The target, a fungal PH domain-containing protein from Dikarya: MSSIWTALIRTHHITSRKKVGKLRSAASNHDIYALLRSGGCPGIMYCEGSESGVKDWVADVQRLRYKDFQLVKKAAEKQSDDDDDDGNGGGHGHGRRKSEINNRDEGGRLEEVGSVKEFGACMAERGVTRWWRNGMGYVHDD

The starting minibinder, 88 residues long: PTNREFFREVAEEVYRMADEYEREAERFAPLSPRIKRVLKQIRAKANEIKEYLKNPKASDEKKYAMMDEQNEKMAEFRELIAEAKAEQ

Modelled complex:
Amino acid sequence: MSSIWTALIRTHHITSRKKVGKLRSAASNHDIYALLRSGGCPGIMYCEGSESGVKDWVADVQRLRYKDFQLVKKAAEKQSDDDDDDGNGGGHGHGRRKSEINNRDEGGRLEEVGSVKEFGACMAERGVTRWWRNGMGYVHDD
Amino acid sequence: PTNREFFREVAEEVYRMADEYEREAERFAPLSPRIKRVLKQIRAKANEIKEYLKNPKASDEKKYAMMDEQNEKMAEFRELIAEAKAEQ
Repeated sequence: MSSIWTALIRTHHITSRKKVGKLRSAASNHDIYALLRSGGCPGIMYCEGSESGVKDWVADVQRLRYKDFQLVKKAAEKQSDDDDDDGNGGGHGHGRRKSEINNRDEGGRLEEVGSVKEFGACMAERGVTRWWRNGMGYVHDD
Repeated sequence: PTNREFFREVAEEVYRMADEYEREAERFAPLSPRIKRVLKQIRAKANEIKEYLKNPKASDEKKYAMMDEQNEKMAEFRELIAEAKAEQ
């Protein structure tokens, strides 16, 4: 079982229906889950899947040349809120644990929300609120 | 350091877009009071964002919340224009 990887991208905005269609096809091709904040500023993209799927997704986004593209969280193993090193969880080696939480729905699909607030709610449902807040700059890099 | 530059660029662009929106709307008819009101709100929100960015302790969470409010007003403007076009 491969580990779950994630990435987070911010752009100026995501408004081209043609480009979103290409991203939907890319999500299917790479078997990843993608979430977009579309229709306004900022554009935000989350993806979740295999290491290769997430890395290929990011490359596809870069080729579409969105204005002000910034990879605010690099492709890396998913950092769940429950995996924080707080003493409750213990054993923080590499693990298979994350696939059980995030295999609920669908690699290979793309969803859209129309606000940063809604995007944040989706990130909470996926258990990555701390990671998400860090990527969006809700705290300064320490 | 790019977050502050990102937010400033977006706020400046929205302010410029309000001028473009006004010119676009004038092509169809004299601006209705509701369209004028929404344009005023778009400009006011852009100025609020720019003013908030001067605060060295400005919260990025609030900056994004203000952008969500701005996007709602821009969506309202686009709906009003689409409605006006459909009536012609």

The site centred on target Cys41 and Pro42. On binder helix 1, Phe6 lay against target Arg10, Thr11, His12, Pro42 and Asp68, while Glu9 and Glu13 paired with target Lys67. On helix 3, Tyr64 nestled among target Pro42, Val116, Met136 and Tyr138, and the binder's own Asp68 hydrogen-bonded to the backbone of target Val116 and Lys117.

Every structure and binding outcome here came from computation rather than experiment. The starting binder served as the first running best.

## Design 1

With glutamate 13 changed to glutamine and aspartate 68 to alanine, predicted affinity fell steeply relative to the running best. No reliable pose emerged. Glutamine lacked the charge to pair with target Lys67, and alanine offered no side-chain hydrogen bonds, so both helices may have lost an anchor.

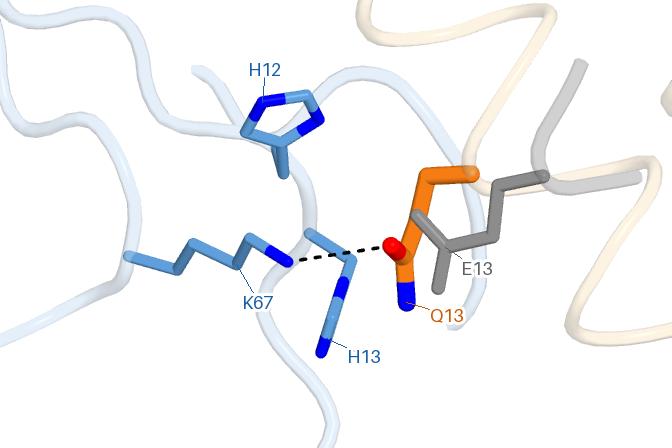
Glutamate 13 to glutamine, with the old side chain gray, the new one orange, and target His12, His13 and Lys67 blue. Only one of the repeated predictions is pictured each time, with dashes for its possible hydrogen bonds; the text counts only contacts that most of the models share.

## Design 2

The variant taking glutamate 61 and aspartate 68 both to tyrosine was expected to bind far less tightly than the running best. It could not be placed with confidence. Binder Glu61 had paired with target Arg133, and a bulky ring was probably a poor substitute for a carboxylate at position 68.

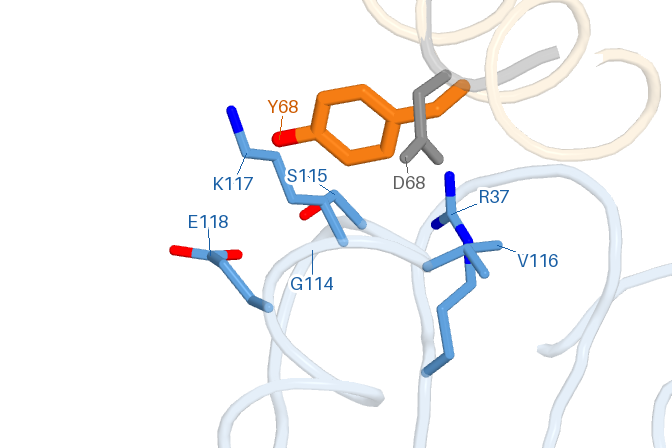
Aspartate 68 to tyrosine, laid onto the earlier pose near target Ser115, Val116 and Lys117.

## Design 3

With the running best as the baseline, glutamate 13 to valine and glutamate 61 to aspartate lowered predicted affinity. Binder Asp61 still met target Arg133 and Tyr138. Binder Val13, however, only grazed the surface, giving up a hydrogen bond to target His12 and the salt bridge to target Lys67, which seemed the likelier cost.

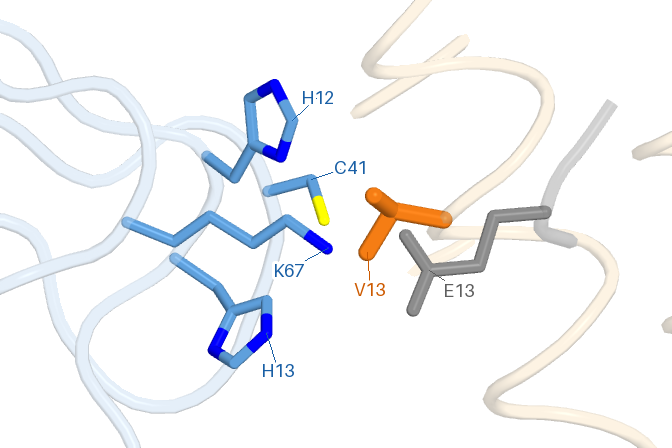
Glutamate 13 to valine, beside target His12, His13, Cys41 and Lys67.

## Design 4

For phenylalanine 6 to tryptophan with glutamate 13 to lysine, computed affinity fell below the running best. The larger ring kept target Arg10 and Pro42 and reached Gln70, but left Thr11, His12 and Asp68. Binder Lys13 hydrogen-bonded to target His13, though its reversed charge ruled out pairing with target Lys67.

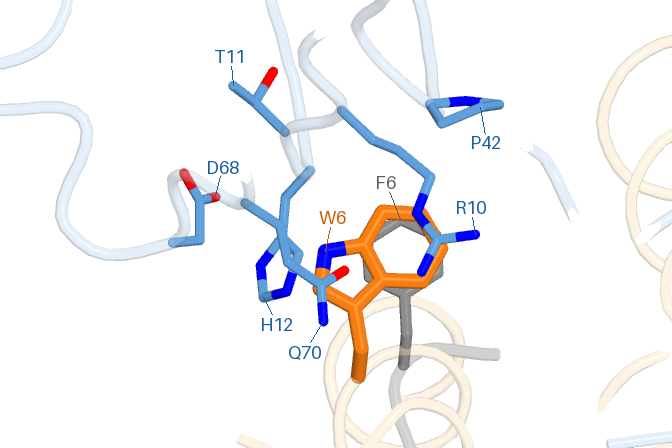
Phenylalanine 6 to tryptophan, among target Arg10, Thr11, His12, Pro42 and Gln70.

## Design 5

The variant with tyrosine 64 to tryptophan and alanine 65 to aspartate was predicted to bind less tightly than the running best. Tryptophan preserved the packing but lost the hydrogen bond to target Arg10, suggesting a role for the tyrosine hydroxyl. Binder position 65 made no lasting contact, although its new charge could have contributed.

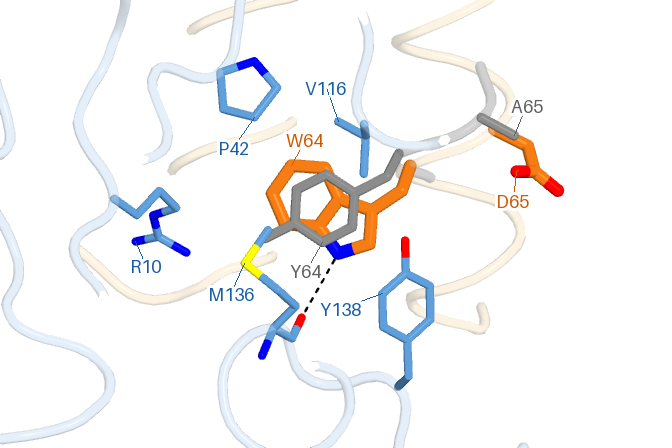
Tyrosine 64 to tryptophan and alanine 65 to aspartate, with target Arg10, Pro42 and Tyr138.

## Design 6

Against the running best, tyrosine 64 to isoleucine and methionine 67 to leucine sharply lowered modelled affinity. The binder found no dependable pose. Both original side chains had rested on target Pro42, and shorter, branched replacements probably could not fill that space.

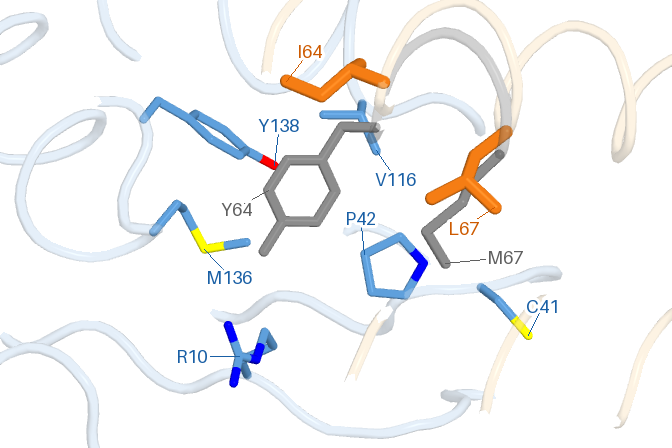
Tyrosine 64 to isoleucine and methionine 67 to leucine, with target Cys41, Pro42 and Val116.

## Design 7

For phenylalanine 6 to methionine with glutamate 9 to glutamine, predicted affinity dropped far below the running best. Methionine touched only target His12 and Cys41, and glutamine forfeited the salt bridge to target Lys67. Binder Glu13, Asp60 and Met67 also shed contacts, suggesting a wider loosening.

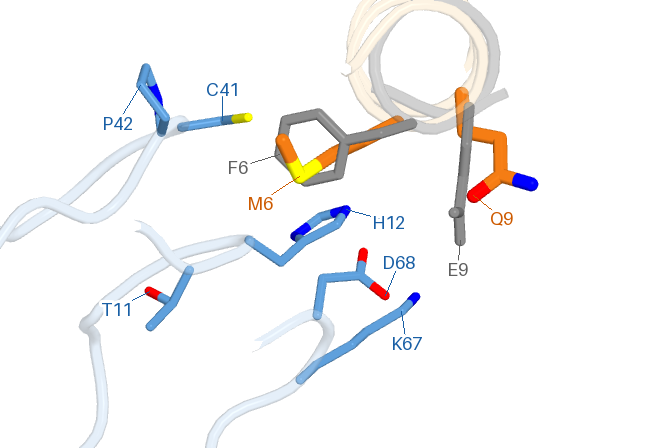
Phenylalanine 6 to methionine and glutamate 9 to glutamine near target His12, Cys41 and Lys67, with the old binder laid onto the new pose.

## Design 8

The variant with lysine 57 to asparagine and aspartate 60 to alanine was expected to bind more tightly than the running best. Binder Ala60 stayed against target Tyr138, and its backbone hydrogen-bonded to target Asp141, while binder Arg4 bonded to the backbone of target Asp142. Removing a negative charge may have let this acidic tail approach, though an indirect effect from position 57 remained possible. Both edits were carried forward.

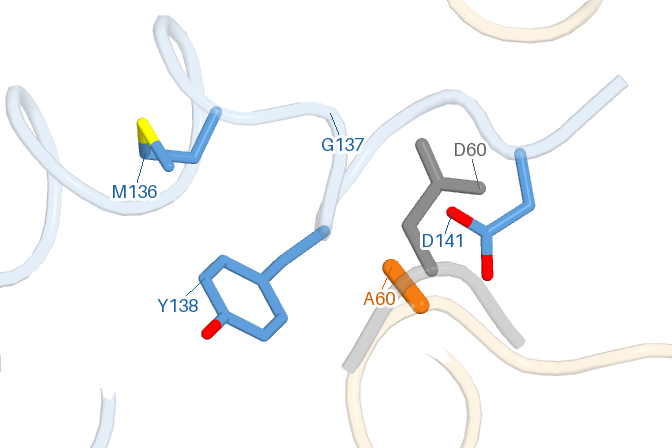
Aspartate 60 to alanine, beside target Gly137, Tyr138 and Asp141.

## Design 9

With the new running best as the baseline, serine 59 to tyrosine and alanine 60 to phenylalanine greatly lowered predicted affinity. The phenylalanine spread over target Met136, Gly137 and Tyr138, but the bonds to target Asp141 and Asp142 vanished, as did binder Glu13's salt bridge. The added bulk may have displaced the target's tail.

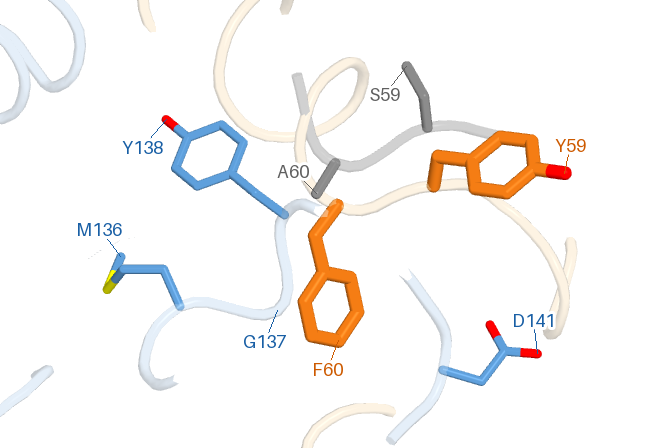
Serine 59 to tyrosine and alanine 60 to phenylalanine, with target Met136, Tyr138 and Asp141.

## Design 10

For proline 1 to asparagine with glutamate 61 to leucine, computed affinity declined relative to the running best. Binder position 1 let go of target Gln70, and leucine kept target Tyr138 but could not pair with target Arg133. Binder Arg4 also lost its bond to the target's tail.

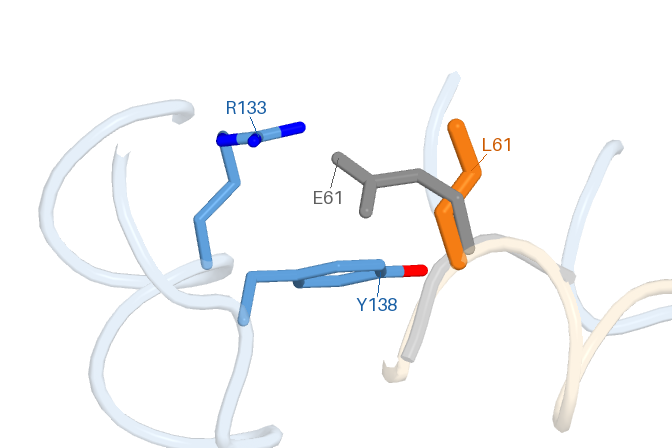
Glutamate 61 to leucine, beside target Arg133 and Tyr138.

## Design 11

The variant with threonine 2 to tyrosine and phenylalanine 6 to leucine was predicted to hold the target less tightly than the running best. Both new side chains leaned on target Arg10, but leucine missed target Thr11 and Pro42. Binder Tyr64 lost its hydrogen bond to that arginine, perhaps because the new packing had moved it.

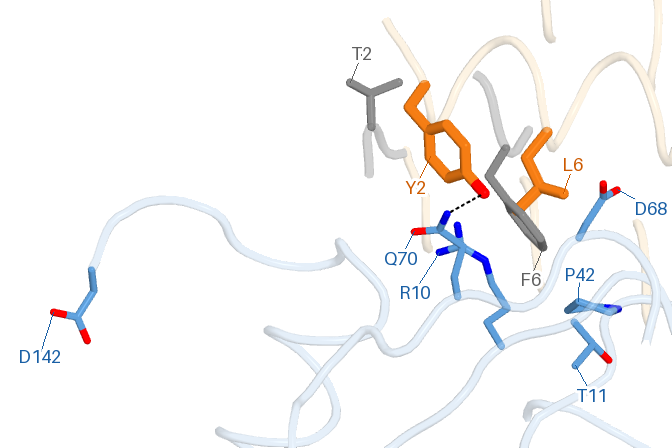
Threonine 2 to tyrosine and phenylalanine 6 to leucine, with target Arg10, Thr11 and Pro42.

## Design 12

Compared with the running best, phenylalanine 7 to glutamate and glutamine 70 to methionine cut predicted affinity severely. Neither binder position touched the target consistently, before or after. Binder Arg4 lost its bond to target Asp142, which hardly accounted for so large a drop.

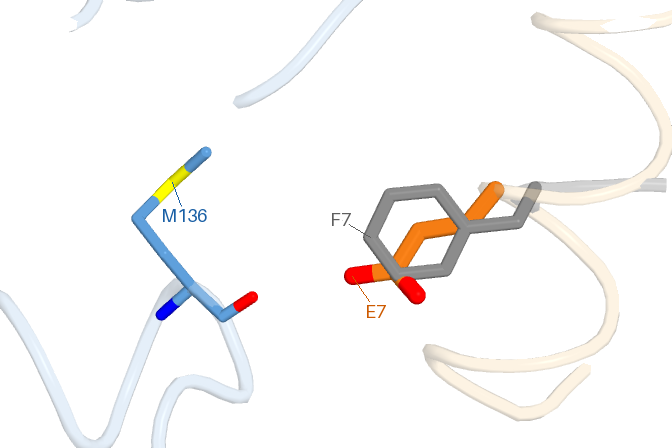
Phenylalanine 7 to glutamate, near target Met136.

## Design 13

For phenylalanine 7 to alanine with glutamate 76 to lysine, modelled affinity fell far below the running best. Neither position engaged the target, yet binder Phe6 lost target Pro42 while binder Val10 moved onto it. Binder Phe7 may have braced helix 1, although it was never edited alone.

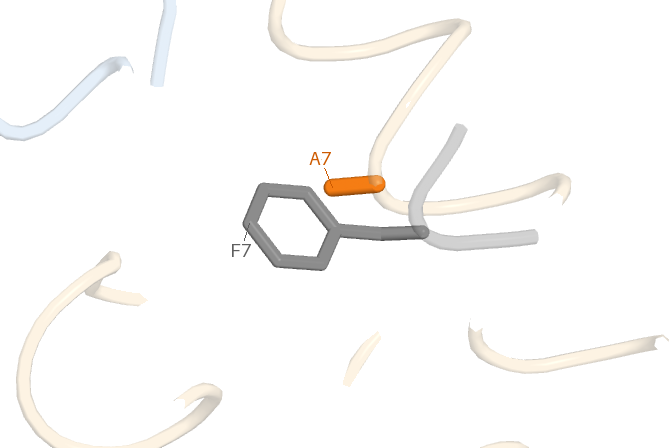
Phenylalanine 7 to alanine, with no target residue close enough to draw.

## Design 14

The variant with lysine 63 to phenylalanine and phenylalanine 77 to tyrosine was expected to bind far more tightly than the running best. Neither position made steady contact with the target. Elsewhere, binder Glu13 gained packing and a hydrogen bond with target His13, and binder Val14 met target Cys41. The benefit was presumably indirect, perhaps through the binder's own helix packing, and could not be assigned to either edit. Both were carried forward.

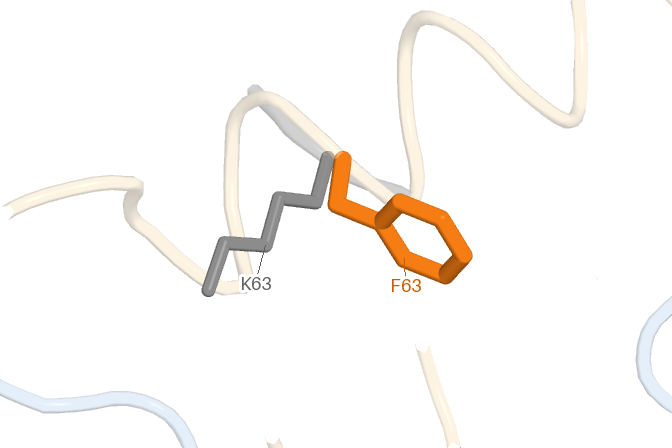
Lysine 63 to phenylalanine, with no target residue near enough to show.

## Design 15

With that running best as the baseline, tyrosine 64 to tryptophan and aspartate 68 to histidine greatly reduced predicted affinity. Tryptophan again lacked the bond to target Arg10, and histidine abandoned target Ser115, Val116 and Lys117. The pose shifted, taking binder Phe6 off target Thr11 and Pro42.

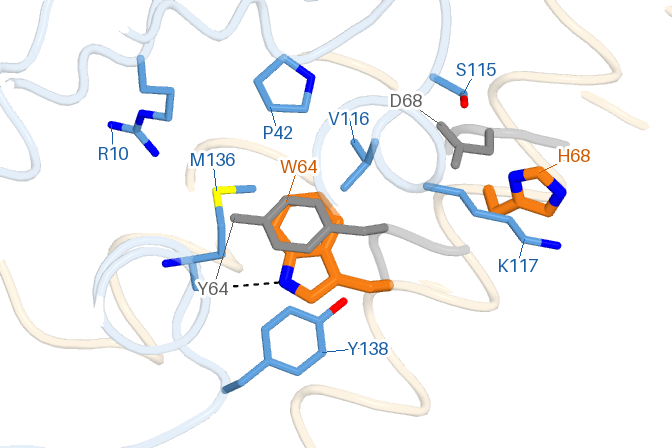
Tyrosine 64 to tryptophan and aspartate 68 to histidine, with target Arg10, Val116 and Lys117.

## Design 16

For phenylalanine 6 to arginine with aspartate 68 to proline, computed affinity plunged relative to the running best. No trustworthy pose remained. Arginine would have put like charge beside target Arg10, while proline removed the carboxylate and may have distorted helix 3.

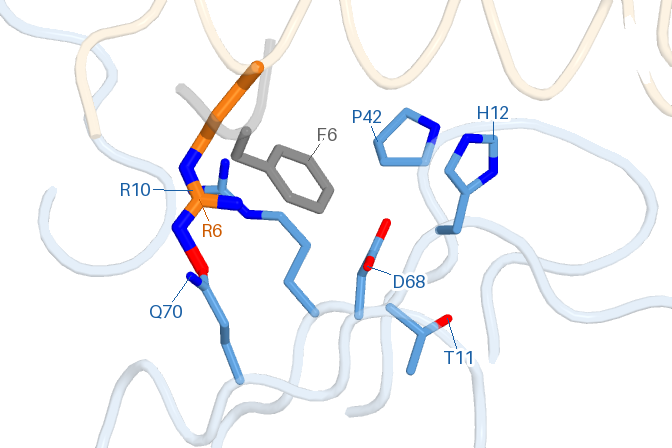
Phenylalanine 6 to arginine, among target Arg10, Thr11, Pro42 and Gln70.

## The binder and its site

Design 14 was the best overall, with a confidently modelled interface and predicted binding far stronger than the start: PTNREFFREVAEEVYRMADEYEREAERFAPLSPRIKRVLKQIRAKANEIKEYLKNPNASAEKFYAMMDEQNEKMAEYRELIAEAKAEQ

It carried lysine 57 to asparagine, aspartate 60 to alanine, lysine 63 to phenylalanine and phenylalanine 77 to tyrosine.

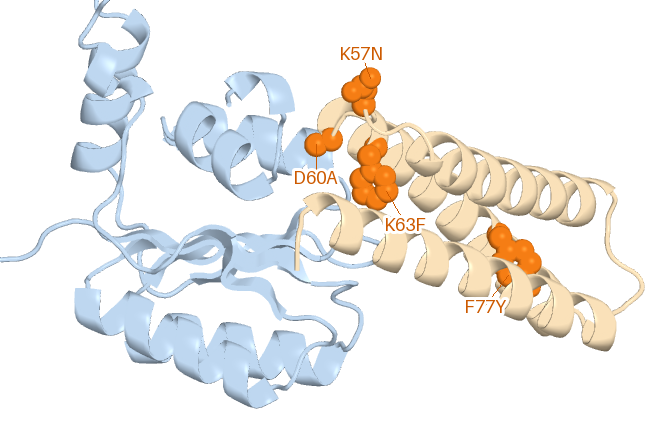
The final complex, with the target pale blue, the binder pale orange and side chains that differ from the start as orange spheres.

Because edits came in pairs, preferences at single positions remained inferences. The predictions favored two aromatic anchors around target Pro42: phenylalanine at binder position 6, and tyrosine at 64, which also hydrogen-bonded to target Arg10. They favored two acidic anchors as well: aspartate at 68, facing the backbone of target Val116 and Lys117, and glutamate at 13, reaching target His13 and Lys67. In support, they preferred a small, neutral residue at binder position 60 together with Asn57, a retained Phe7, and Phe63 together with Tyr77.

They disfavored designs that resized either aromatic anchor, removed the negative charge at binder positions 9, 13, 61 or 68, or crowded positions 59 and 60 with large rings.